# Editing an antibody Fv against the KAT2A bromodomain

The target is the bromodomain of human histone acetyltransferase KAT2A.

Target sequence: KDPDQLYTTLKNLLAQIKSHPSAWPFMEPVKKSEAPDYYEVIRFPIDLKTMTERLRSRYYVTRKLFVADLQRVIANCREYNPPDSEYCRCASALEKFFYFKLKEG

Starting Fv, with heavy (HC) and light (LC) chains each numbered sequentially: VH: QVQLVQSGAEVKKPGSSVKVSCKASGYTFTAYAISWVRQAPGQGLEWIGGIFIRDGEANYNAKFQGRVTITVDKSTTTAYMELSSLRSEDTAVYFCARFEHARGLEGMDVWGQGTTVTVSS VL: DIQMTQSPSSLSASVGDRVTITCKASQSINKWVAWYQQKPGKAPKFLIYAASNRASGVPDRFSGSGSGTDFTLTISSLQPEDFATYFCQQSYNYPRTFGQGTKLEIK

The predicted pose of the binder on its target:
């Protein structure tokens, strides 16, 4: 709708997502030193810091672009990590939270 | 020095319970999980269950669920495994192990010395 | 539950030999297999994670490979200290499951 209204809405939503107890695995880009093969397996990396930078640069001209990046955070986690890993458990919790927040508003 | 030190050997009668302790030192306890694995005489390794220390989520092998409780005391950096309704088949060495679950690394990288539990009438 | 089947159950080999131990999962587990070495009366020792990565301090004569259902541990030139029992373990799903073990004996 209004670009400044969308920006404020997405900024508030992203702040809530980053404050979630299950957000910690996704706060910054994956370090190659921690996961040497990560960027060979995951072709389109994304994280919450990069999303914050994209928000600030007004990349998210639609809600759809924002949702796509957040869905990719979750999908990349499930692609790289075993399904019963702590990382995938965090992804599922964050996804449930995100879905709930989108229904509210 | 990363170390897991377990409580001493136990001799138990069928129907009783045993509680084995696992004292962790030399690392950030809350950054890892603790797994429990047993080995009956002359047999292979069997996963009993584990607990993620950060949020306290425990997962159990269904073979043992209902008889096993895994707990932690963060203040003493000690994990416990209690097995109830003991049978002779529970005679084994019980190990605790630190489960590393950093991204891309899934494994039991540091093991305790083992605790022998003998169940006999 | 995911069954992990090791082959062979035991083998005899001489110092300097190249040995190969295999582990087969009952369903695809991607790369999520670890290998452990265990000597009598001792706790297992962590060797390999994520199918092919050596744990800290593990000599480079130990290597792992595979993905999906078929996994291999190779010791390229057997040393006296390598005679032990070897276990694979999957960390893809709960419960975590081990192979039955492969006992490597001196010939």

All structures and binding outcomes here are predictions from modelled interfaces, not measurements.

## Round 1: HC E57T, A102V, E106R and LC Y92W

With these four edits, the design ranks far worse than the start. Originally, HC E57 lies against target R89, HC A102 grazes target Y87, and HC E106 and LC Y92 cover target P82 and P83, respectively. The variant cannot be placed reliably on the target, so its contacts cannot identify the harmful change.

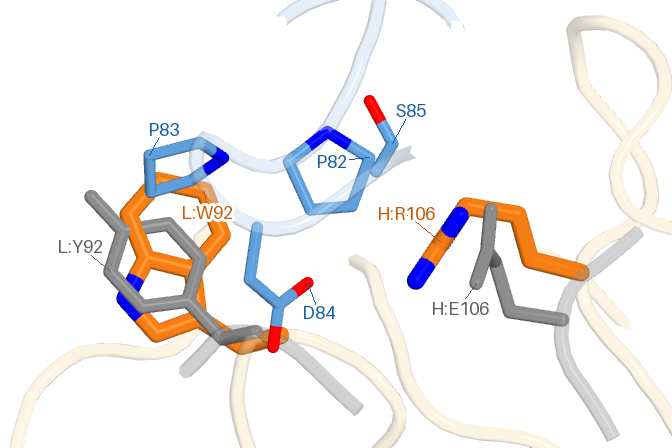
LC Y92W and HC E106R near target P82 to S85, with old side chains gray, new ones orange and target residues blue. Here and below, any dashes link polar atoms that lie close in one sampled model; the text counts only contacts that most of the models share.

## Round 2: HC R103P

HC R103P leaves predicted affinity about the same and is not kept. The arginine hydrogen-bonds to the target's P25 backbone and contacts its V30, Y38, Y80 and Y87, while proline retains only Y87 packing. New hydrogen bonds, from the HC H101 backbone to target Y87 and from LC K31 to target Y80, may compensate.

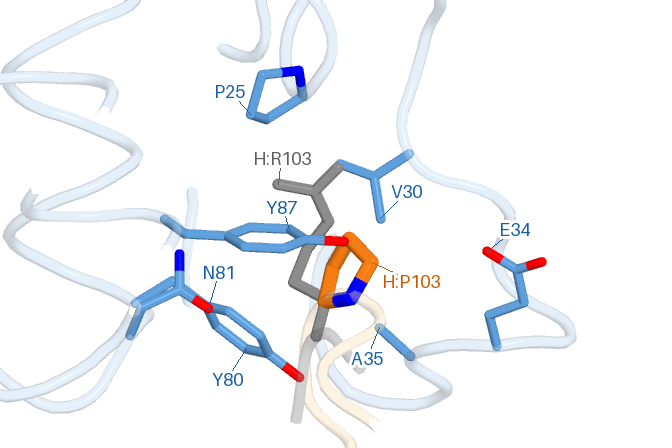
HC R103P among target P25, V30, Y80 and Y87.

## Round 3: HC R54V and LC W32F, Y92F, Y94N

This combination makes the modelled interaction far weaker, and the starting design stays. There, HC R54 touches target W24 and forms a salt bridge with target E86, while the three LC aromatics line the target's N81 to D84 loop. Shrinking all four plausibly removes too much contact surface, though no trustworthy pose emerges to confirm it.

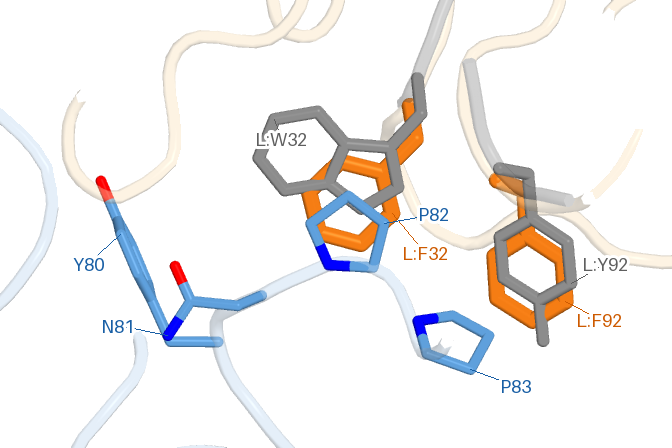
LC W32F and Y92F beside target Y80 to P83.

## Round 4: HC A31N, E57Y, R103P and LC N93R

Together these edits rank far better, and all four carry forward into the best design so far. LC N93 only brushes target D84, whereas arginine forms a salt bridge with it and rests against target P83. The target's D84 backbone also gains hydrogen bonds to LC Y92 and R96.

HC Y57 maintains contact with target R89, HC P103 sits on target Y87, and HC N31 makes no lasting contact. Since the proline alone is neutral, better engagement of target D84 is a reasonable explanation, but the arginine's contribution is not isolated.

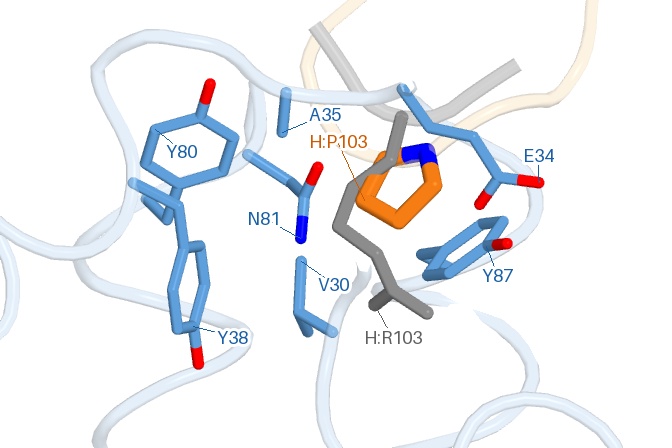
HC R103P near target V30, Y38, Y80 and Y87.

## Round 5: HC R54V, P103M and LC Y92H, R93N

Predicted affinity decreases with this set, so it is dropped. HC M103 reaches target V30, Y38, Y80 and Y87, and LC H92 preserves the tyrosine's contacts. However, HC V54 loses target W24, and LC N93 trades the salt bridge to target D84 for a hydrogen bond. Those losses may outweigh the methionine's extra packing.

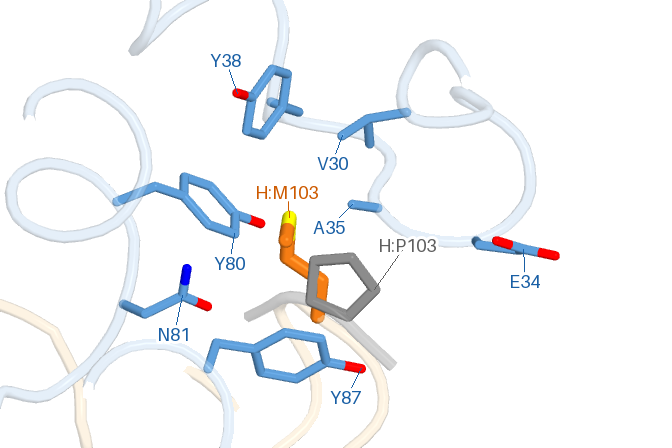
HC P103M among target V30, Y38, Y80 and Y87.

## Round 6: HC F52Y, I53L and LC S91L

These edits rank level with the best design so far and are set aside. Either ring at HC 52 lies against target E86, HC 53 has no steady partner, and LC L91 only skims target P82. Two hydrogen bonds to the target's D84 backbone disappear, perhaps offset by added packing elsewhere.

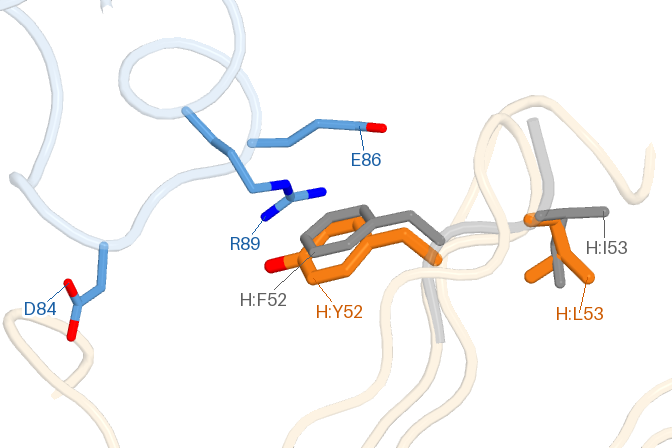
HC F52Y and I53L with target D84, E86 and R89.

## Round 7: HC G104I

HC G104I makes no clear difference to predicted binding and is not retained. Glycine has only glancing contact with target Y80 and N81, while isoleucine leans on target E34. Meanwhile LC R93 loses its salt bridge to target D84, so gain and loss may cancel.

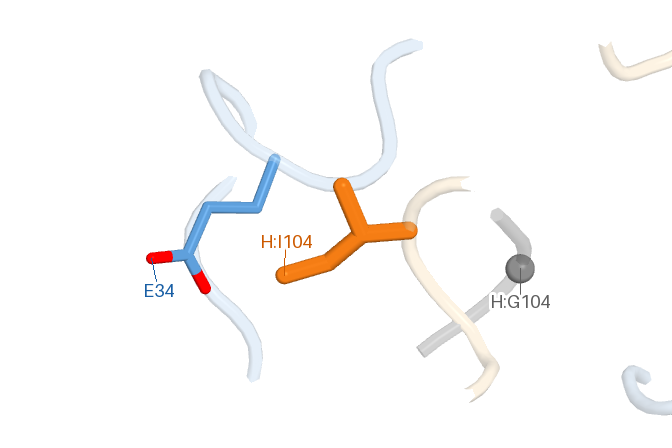
HC G104I beside target E34, with the old binder overlaid on the new pose.

## Round 8: HC I53L, Y57N, H101A and LC Y94F

The ranking holds steady with these four edits, and none is adopted. HC A101 gives up histidine's packing against target W24 and hydrogen bond to target E86, suggesting that the ring is dispensable. HC N57 still meets target R89. LC F94 keeps its hydrogen bond to target D84, which uses the binder's backbone and needs no hydroxyl.

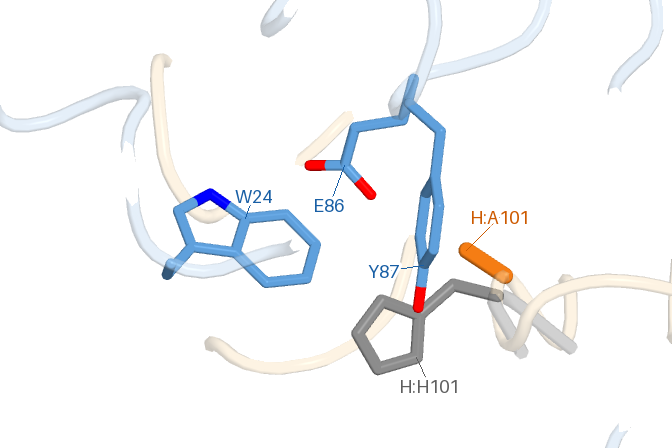
HC H101A near target W24, E86 and Y87.

## Round 9: LC K31M

LC K31M is predicted to bind worse and is discarded. Lysine forms a salt bridge with target D37, while methionine, similarly long but uncharged, finds no stable contact. This single edit points to the value of a positive charge here.

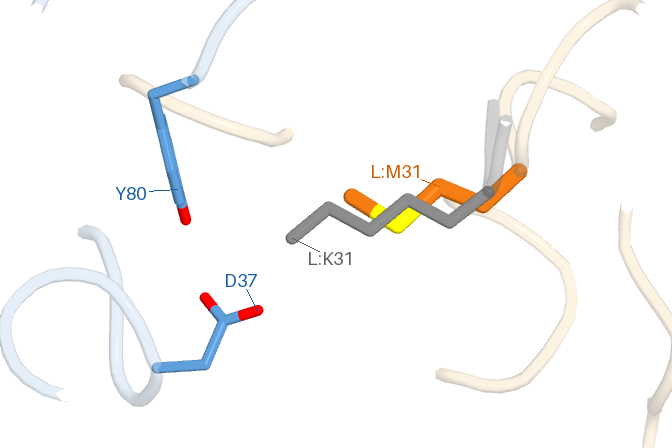
LC K31M beside target D37 and Y80.

## Round 10: HC Y57Q and LC K31R, S91Y, R93N

This group leaves the modelled interaction about as strong and is not carried forward. LC R31 preserves the salt bridge to target D37, and HC Q57 stays against target R89. LC N93 loses the charge pairing with target D84, but LC Y91 packs against target P82 more fully than serine, possibly making up the difference.

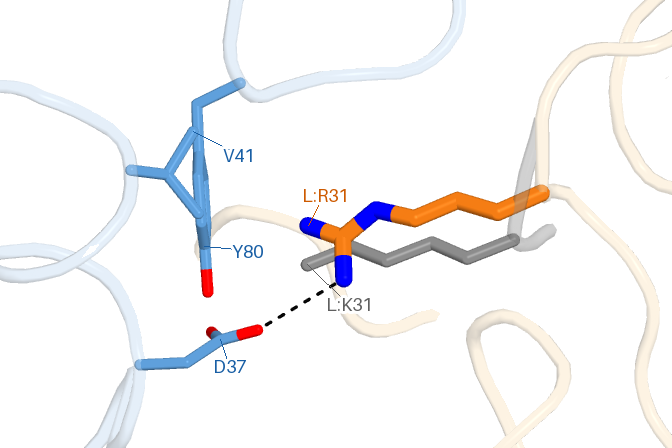
LC K31R near target D37, V41 and Y80.

## Round 11: HC F52Y, Y57R, P103R and LC R93I

The design with these edits ranks worse, leaving round 4's in place. HC Y52 still touches target E86, and HC R103 recovers its hydrogen bond to the target's P25 backbone. But HC R57 puts a positive charge beside target R89, and LC I93 cannot form a salt bridge with target D84. Poorer charge matching is a plausible cause.

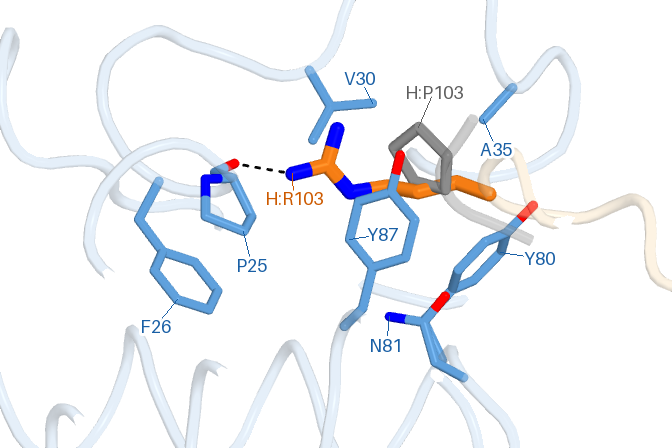
HC P103R among target P25, V30, Y80 and Y87.

## Round 12: HC F52Y, I53L, H101S

Predicted affinity increases with these three edits, and all join the best design so far. HC Y52 now contacts target R89 as well as E86, while HC L53 remains without a partner. HC S101 loses histidine's contacts with target W24 and Y87 but keeps a hydrogen bond to target E86. The other two edits appear in neutral round 6, hinting that serine helps, although LC S91L there confounds the comparison.

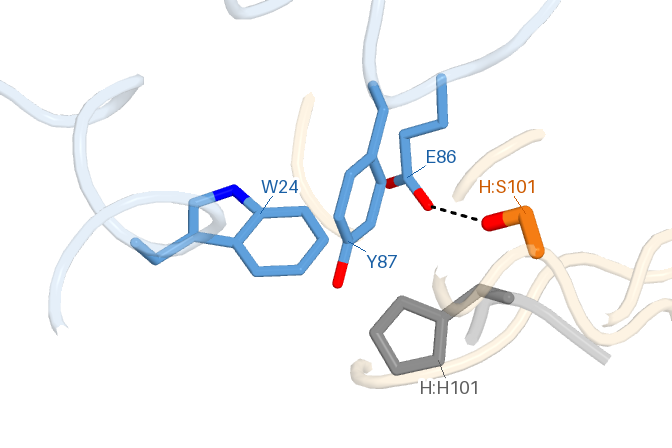
HC H101S with target W24, E86 and Y87.

## Round 13: HC F99L

With HC F99L the modelled interaction gets stronger, and the edit is kept. Neither residue steadily touches the target, so the effect is probably indirect. Leucine may let CDR-H3 settle differently: HC S101 gains packing against target E86 and Y87, although LC K31 loses contact with target Y80.

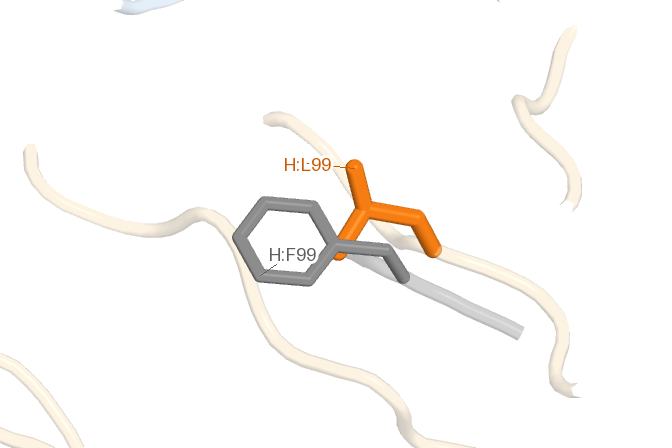
HC F99L, with no target residue close enough to draw.

## Round 14: HC A102S

HC A102S ranks worse and is rejected. Both side chains only graze target N81 and Y87. Neighbouring HC S101, however, loses its hydrogen bond to target E86 and its packing, gaining only a backbone hydrogen bond to target Y87. The added hydroxyl may disturb the loop's fit.

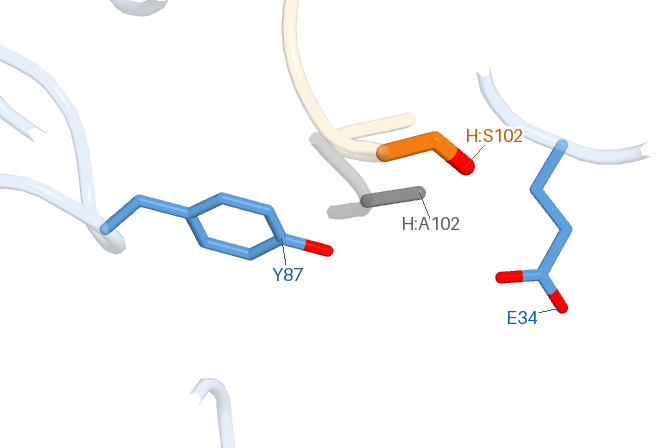
HC A102S near target E34 and Y87.

## The best design and what the target wants

The best design overall comes from round 13 and ranks far better than the start. It carries HC A31N, F52Y, I53L, E57Y, F99L, H101S and R103P, plus LC N93R.

Final sequence: VH: QVQLVQSGAEVKKPGSSVKVSCKASGYTFTNYAISWVRQAPGQGLEWIGGIYLRDGYANYNAKFQGRVTITVDKSTTTAYMELSSLRSEDTAVYFCARLESAPGLEGMDVWGQGTTVTVSS VL: DIQMTQSPSSLSASVGDRVTITCKASQSINKWVAWYQQKPGKAPKFLIYAASNRASGVPDRFSGSGSGTDFTLTISSLQPEDFATYFCQQSYRYPRTFGQGTKLEIK

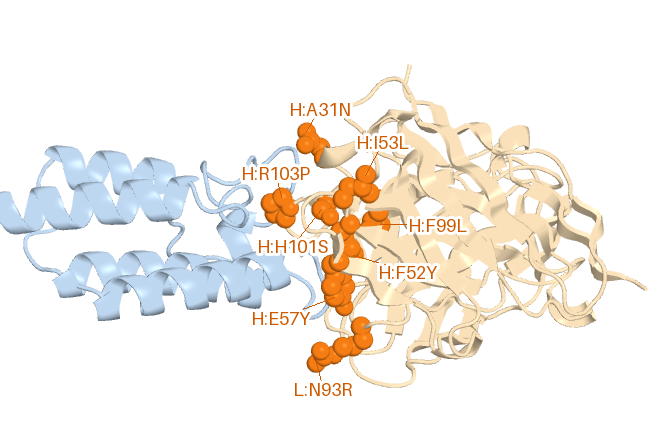
The final complex, with the target pale blue, the binder pale orange and changed side chains as orange spheres.

On the LC, the predictions favor a positive residue at 31 facing target D37, with aromatics at 32, 92 and 94 along the target's N81 to D84 loop. Arginine at LC 93 suits target D84, though one combination tolerates its loss.

On the HC, they favor leucine at 99, alanine at 102 and, less certainly, a small hydrogen-bonding residue at 101 facing target E86. Proline at HC 103 suffices to cover target V30, Y80 and Y87. Target R89 is held by tyrosines at HC 52 and 57 and a salt bridge from HC D55, while HC R54 covers target W24.

The clearest predicted penalties come from neutralizing LC 31 and placing serine at HC 102. Shortening HC R54, shrinking several LC aromatics together and putting arginine at HC 57 or 106 also look risky, though that evidence comes only from combined edits.